Researcher: What is the target, and where is its site?

Modeller: It is a histidine kinase from Oscillatoriales, possibly just one domain. The site combines a partly hydrophobic helix with a neighbouring stretch rich in proline and lysine. All structures and binding effects here are computed, not measured.

Researcher: The target sequence is: MALILIVDDALISRTVIRKILKANAHQTVEATNGTEALEMIHLHQPDCILLDLLIPDPNGLEILKILQKQKSTIPVIVITADTQETARQKCLNFGAKAILYKPPKPEKLTTLIDQNILEKKETIL

The starting minibinder, 72 residues long, is: SAAERLVRRLVREFRQFMAEFREEVRALAGRYDTPEGREELEEYKQWVLDIIFEEQREPIEEYLREHGLLPQ

Here is the predicted structure of the unmutated complex.
């Protein structure tokens, strides 16, 4: 059980992801733009962030860069419709732990979240 | 009123769901352009529609319970 921040400006995307996560006993908070995302990160200190790249300012890549500059340890999984290799490489360079392509498969999404939360706990000794 | 606020919320969210659903289905159609892919897309569409209907149903049920029209 973990607190997951969902960052996506599409109502359908947030709703689908929320339903998947709650079915797997995770709690969620949501943001619809980059400014709100940064506020929610500060306020809630989520265990994991699910980040869409195409959100209103600051966009998803800017969020990754900000978190990396702040030396945040919160794992970020990018969920995107953009399958281009250059977008993938930028996300990894800016510290994303994984990239999941839309539409998200429930099992794949929950596996990625659980793995990254578990790995974080093991490195914080 | 509480009923009027509920109706306004449901209408706004339904319109947004349908607009986004239509756009998503259109975007995915090219990726699923085989008989097997079209079947997979239809299954996905049905799954998403079930989620949308459940999301719309939940606040209605909550309202009905609060007003004694459904059991707790």
């Amino acid at each position: 059980m973990a607190l997951i921040l969902i960052v996506d400006d599409a109502l359908i995307s947030r709703t689908v992801i929320r339903k998947i996560l709650k079915a797997n006993a995770h709690q969620t908070v949501e943001a619809t733009n980059g400014t709100e995302a940064l506020e929610m990160i500060h306020l809630h200190q989520p265990d994991c962030i699910l980040l869409d790249l195409l959100i209103p300012d600051p966009n998803g890549l800017e969020i990754l860069k900000i978190l990396q500059k702040q030396k945040s340890t919160i794992p970020v999984i990018v969920i995107t419709a953009d399958t281009q290799e250059t977008a993938r490489q930028k996300c990894l360079n800016f510290g994303a732990k994984a990239i999941l392509y839309k539409p998200p498969k429930p099992e794949k999404l929950t596996t990625l979240i659980d793995q990254n939360i578990l790995e974080k706990k093991e490195t914080i000794l | 009123s509480a009923a009027e606020r509920l109706v306004r919320r449901l209408v706004r969210e339904f319109r947004q769901f349908m607009a986004e659903f239509r756009e998503e289905v259109r975007a995915l159609a090219g990726r699923y352009d085989t008989p097997e892919g079209r079947e997979e897309l239809e299954e996905y569409k049905q799954w998403v529609l079930d989620i949308i209907f459940e999301e719309q149903r939940e606040p209605i049920e909550e309202y009905l319970r609060e007003h004694g029209l459904l059991p707790q």

What does Q16N/F17P do in the binder's first helix?

Modeller: Both original residues touch target Leu11, and Phe17 also meets Ile12 and Thr15 beside it. Predicted affinity falls sharply. No reliable pose emerges, possibly because proline disrupts the helix.

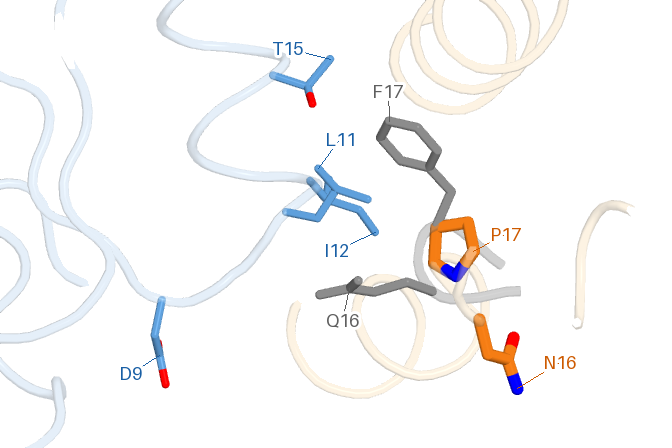
Q16N/F17P near target Asp9, Leu11, Ile12 and Thr15, with old side chains gray, new ones orange and target residues blue. Only one of the repeated predictions is pictured each time, with dashes for its possible hydrogen bonds; the text counts only contacts that most of the models share.

Researcher: And E55S, in the second helix?

Modeller: Glu55 rests against target Thr15 and forms salt bridges with its neighbours Arg18 and Lys19. The mutation is predicted to be neutral. Serine loses the bridges, but binder Ile51 now reaches Thr15, perhaps compensating.

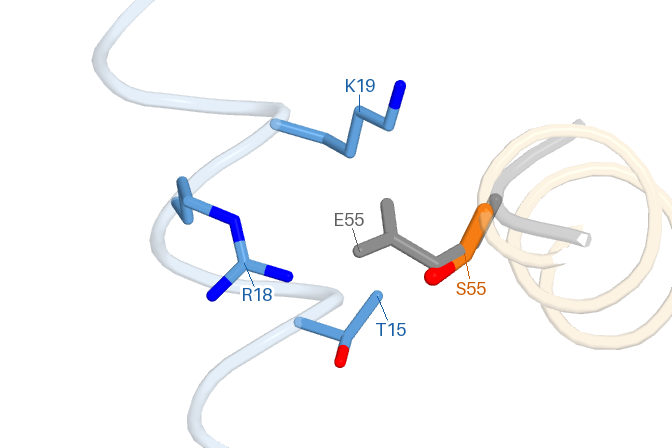
E55S beside target Thr15, Arg18 and Lys19.

Researcher: What about F17Y/F53R?

Modeller: Phe17 covers target Leu11, Ile12 and Thr15, while binder Phe53 makes no lasting contact. Predicted affinity rises, so this becomes the template, the design that further mutations build on. Tyr17 keeps the packing and hydrogen-bonds to Thr15, and binder Ile51 and Glu55 gain packing against target Lys19. The hydroxyl may help, though Arg53, still outside the interface, could contribute.

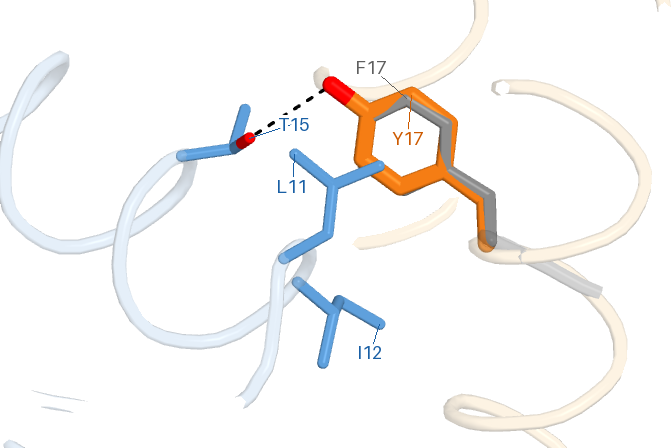
F17Y beside target Leu11, Ile12 and Thr15.

Researcher: How does E24Q fare?

Modeller: Glu24, in the first helix, grazes target Ile12 and Pro103. Predicted affinity is essentially unchanged. Glutamine only brushes Ile12, so little seems to depend on this charge.

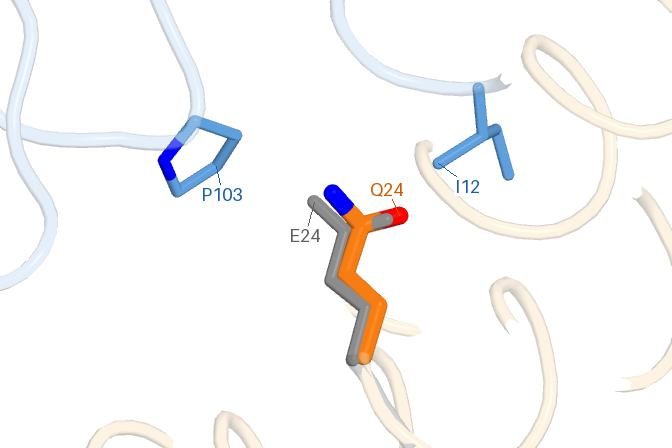
E24Q near target Ile12 and Pro103.

Researcher: And E13F/Y17F/W47Q?

Modeller: Glu13 touches target Leu11, Tyr17 bonds to target Thr15, and Trp47 covers target Val16, Ile20 and Pro106. The variant is expected to be a much weaker binder. Both phenylalanines keep their packing, but the hydrogen bond disappears and Gln47 hardly reaches the hydrophobic patch. Either loss could matter.

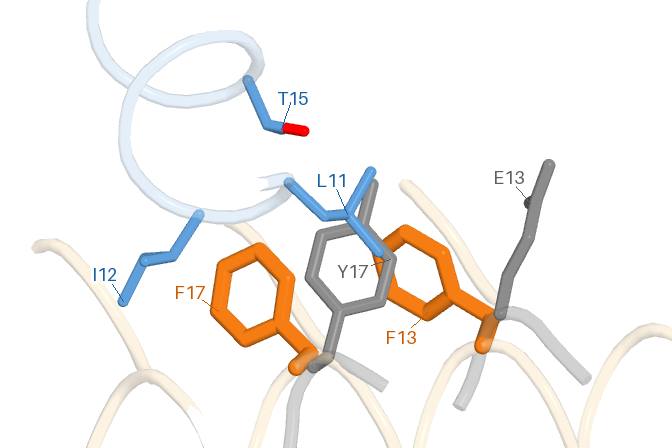
E13F/Y17F beside target Leu11, Ile12 and Thr15.

Researcher: What does E40D do?

Modeller: Glu40, in the second helix, pairs with target Lys105. The mutation is predicted to weaken binding. The salt bridge disappears, probably because aspartate is one carbon shorter.

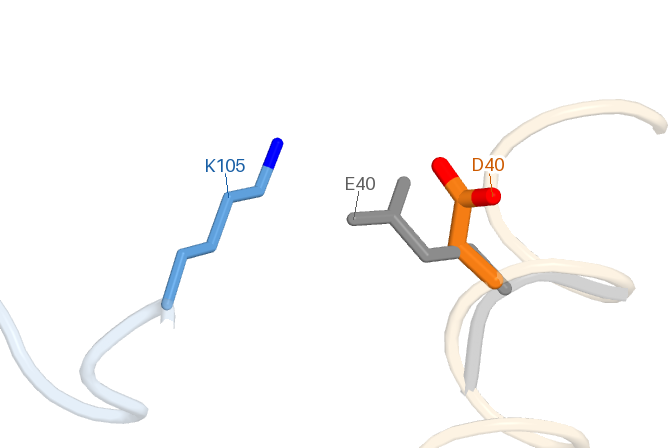
E40D near target Lys105.

Researcher: And E20F/E40A?

Modeller: Glu20 lies against target Ala10, Leu11 and Ile12, hydrogen-bonding to the backbone of the last two, while binder Glu40 holds its salt bridge. Predicted affinity is far lower. No dependable pose remains, plausibly because neither replacement can make those polar interactions.

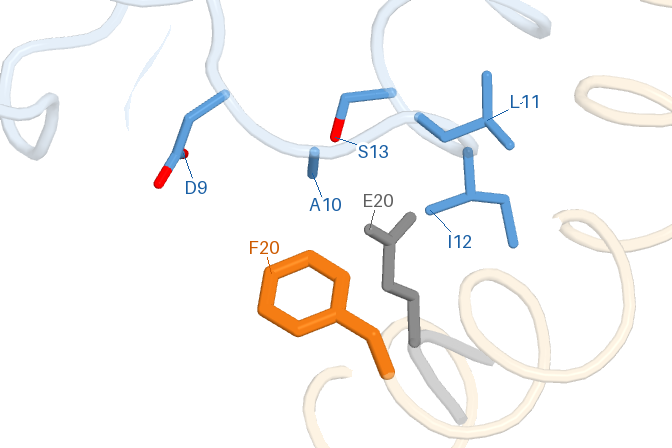
E20F laid onto the template's pose, near target Ala10, Leu11 and Ile12.

Researcher: What about R31I/Y44P/I51S?

Modeller: Arg31, in the binder's loop, bonds to the backbone of target Lys102. Tyr44 meets target Pro103, and Ile51 meets target Val16 and Lys19. The combination is predicted to be strongly deleterious. Its placement is uncertain; a proline within the second helix and lost hydrophobic bulk are both suspects.

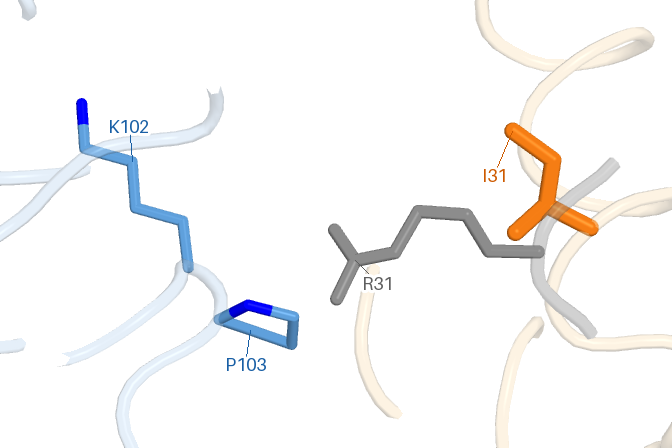
R31I laid onto the template's pose, near target Lys102 and Pro103.

Researcher: And Y44R alone?

Modeller: Tyr44's ring sits against target Pro103. Predicted affinity falls steeply. Arginine only skims target Pro103 and Pro106, and the binder shifts, losing Tyr17's hydrogen bond. A ring probably suits this proline-rich, positively charged stretch better.

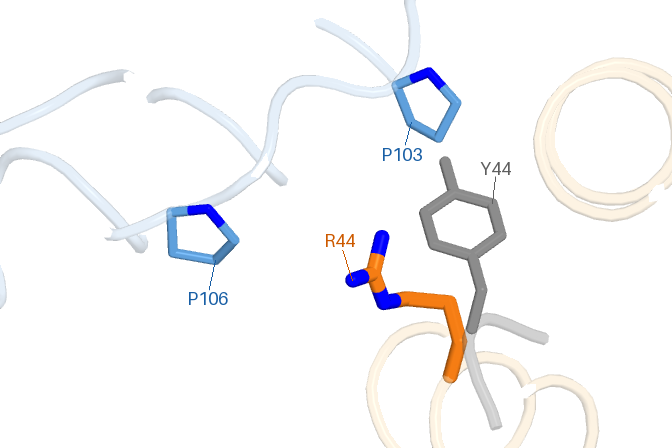
Y44R near target Pro103 and Pro106.

Researcher: How about E20F/R31H/E55M?

Modeller: Glu20 and Arg31 bond to the target's backbone, and Glu55 pairs with target Arg18 and Lys19. These mutations are predicted to weaken binding greatly. Without a trustworthy pose, lost polar contacts are only a likely explanation.

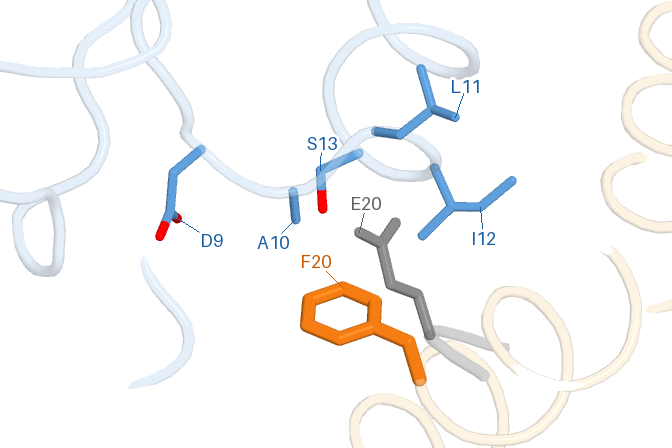
E20F near target Ala10, Leu11 and Ile12.

Researcher: And E24Q/L28E/W47F?

Modeller: Glu24 grazes target Pro103, the binder's loop residue Leu28 rests on it, and Trp47 covers target Val16, Ile20 and Pro106. This is expected to be a stronger binder, and becomes the template. Gln24 bonds to Pro103's backbone, Glu28 forms salt bridges with target Lys105 and Lys108, and Phe47 retains target Ile20 and Pro106.

The pose also shifts: binder Arg9 bonds to target Asp9's backbone, though near the like-charged target Arg14. Binder Leu10 meets target Leu11 as binder Gln16 and Tyr17 leave it, and Tyr17 loses its hydrogen bond. The new salt bridges may explain the gain, but no trial isolates them.

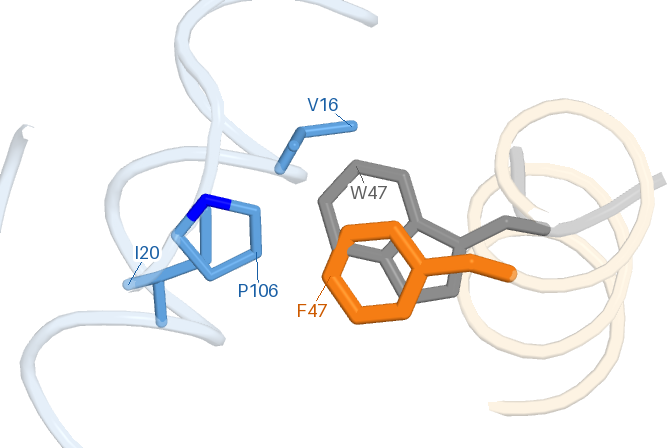
W47F beside target Val16, Ile20 and Pro106.

Researcher: What does E20W do?

Modeller: Glu20 now lies against target Ala81 and Pro103. Predicted affinity is lower. Tryptophan touches target Ala81 and Lys102, and binder Gln24 gains a bond to target Tyr101's backbone. These contacts don't readily explain the decline.

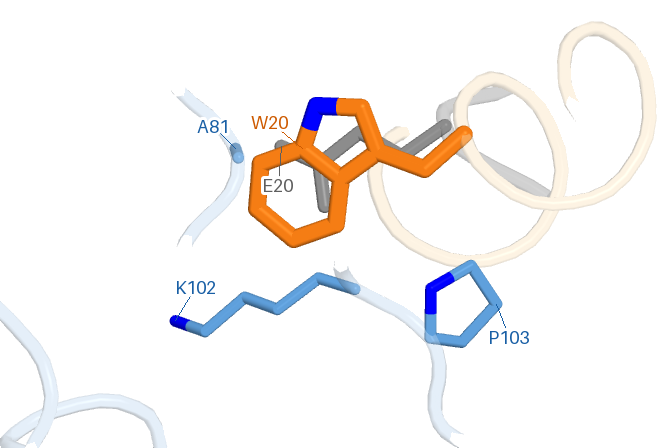
E20W near target Ala81, Lys102 and Pro103.

Researcher: And L10Y/F21I/F47Y?

Modeller: Leu10 touches target Leu11 and Ile12, Phe21 target Pro103 and Lys105, and Phe47 target Ile20 and Pro106. Predicted affinity falls a long way. No convincing pose appears; reshaping three packing residues together may spoil the fit.

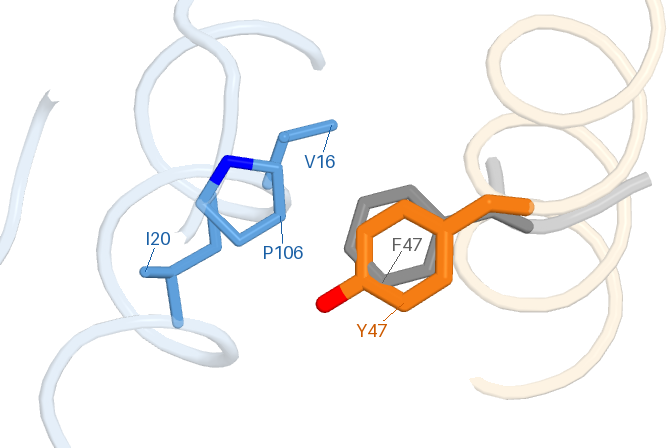
F47Y near target Val16, Ile20 and Pro106.

Researcher: What about E40D/E55D?

Modeller: Glu40 pairs with target Lys105, and Glu55 with target Arg18 and Lys19. The pair is predicted to be highly deleterious. Of those bridges, only the one to Arg18 survives. Shorter reach is the likely cause, although serine's earlier neutrality argues against blaming position 55 alone.

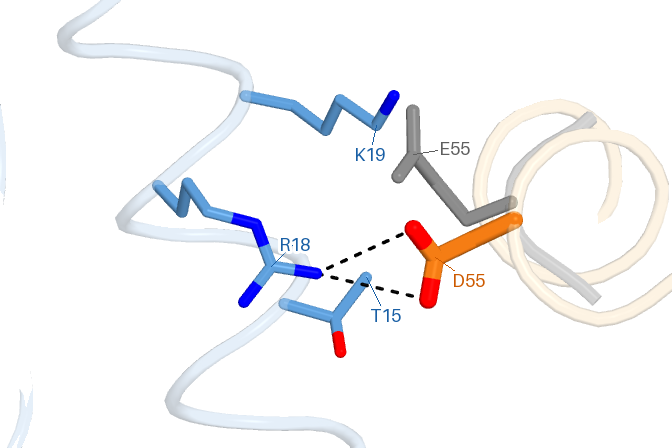
E55D beside target Thr15, Arg18 and Lys19.

Researcher: And Q24M/E40D/Q56K?

Modeller: Gln24 bonds to target Pro103, Glu40 pairs with target Lys105, and Gln56 brushes target Leu11 and Thr15. This is expected to be a far weaker binder. The pose is unresolved, but methionine cannot replace the amide's hydrogen bond, and aspartate may again fall short.

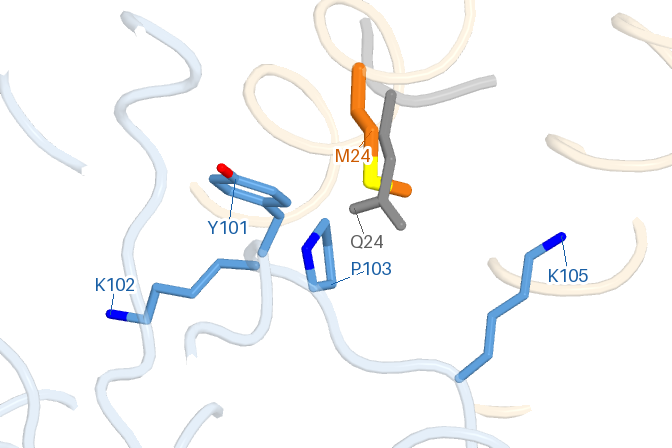
Q24M near target Tyr101, Lys102, Pro103 and Lys105.

Researcher: How does Q56F fare?

Modeller: Gln56, in the second helix, scarcely reaches target Leu11 and Thr15. The mutation is predicted to strengthen binding, and joins the template. Phenylalanine settles against both, probably burying more nonpolar surface. Binder Ile51 leaves Thr15, while binder Glu55 gains packing against target Lys19.

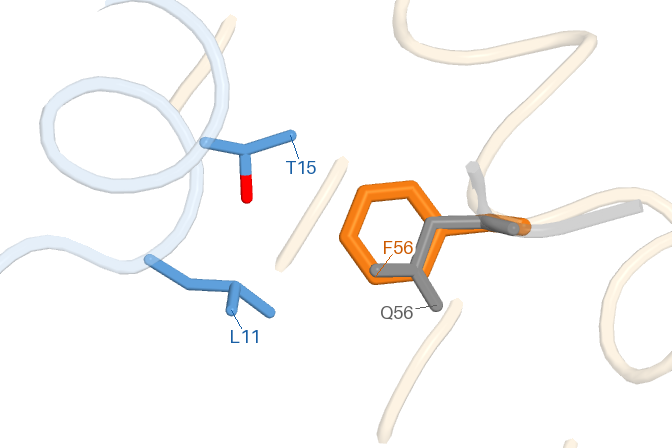
Q56F beside target Leu11 and Thr15.

Researcher: And E23R?

Modeller: Glu23, in the first helix, has no stable target contact. Predicted affinity holds about level, so the template stays. Arginine also finds no partner. Binder Gln24 gains a bond to target Lys102's backbone while binder Glu28 loses target Lys108, changes that may cancel.

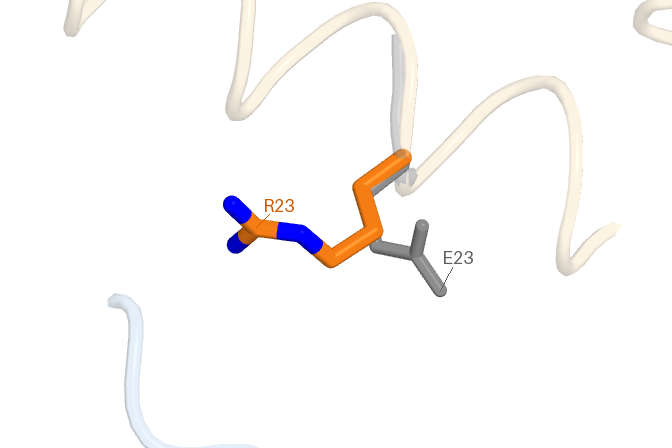
E23R, with no target residue close enough to draw.

Researcher: Which design comes out best overall?

Modeller: The one carrying F17Y/E24Q/L28E/W47F/F53R/Q56F. Its predicted affinity is far higher than the starting design's, and its interface is modelled with confidence.

Its sequence is: SAAERLVRRLVREFRQYMAEFREQVRAEAGRYDTPEGREELEEYKQFVLDIIREEFREPIEEYLREHGLLPQ

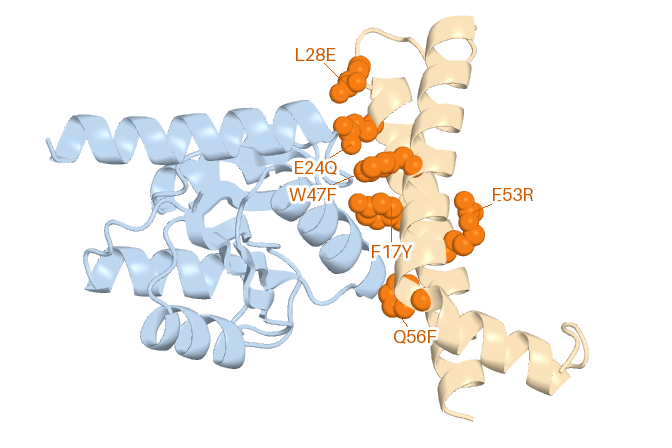
The final complex, with the target pale blue, the binder pale orange and mutated side chains as orange spheres.

Researcher: What does this target want from a binder?

Modeller: The predictions favor hydrophobic packing edged with polar contacts. Binder Leu10, Tyr17, Val48, Ile51, Ile52 and Phe56 cover the target helix around Leu11, Ile12, Thr15 and Val16. Aromatic rings at binder positions 21, 44 and 47 cover target Pro103, Pro106 and Ile20.

Around that core, they favor glutamates at binder positions 28 and 40, facing target Lys105 and Lys108. Binder Glu55 pairs with target Arg18 and Lys19 but appears more dispensable. Binder Glu13, Gln24 and Tyr44 hydrogen-bond to the target's backbone, with Glu13 filling binder Glu20's original role.

They disfavor shortening binder Glu40, placing arginine at 44 or putting a large aromatic at 20. Helical prolines and a polar residue at 47 also look unfavorable, though that evidence comes only from combined mutations.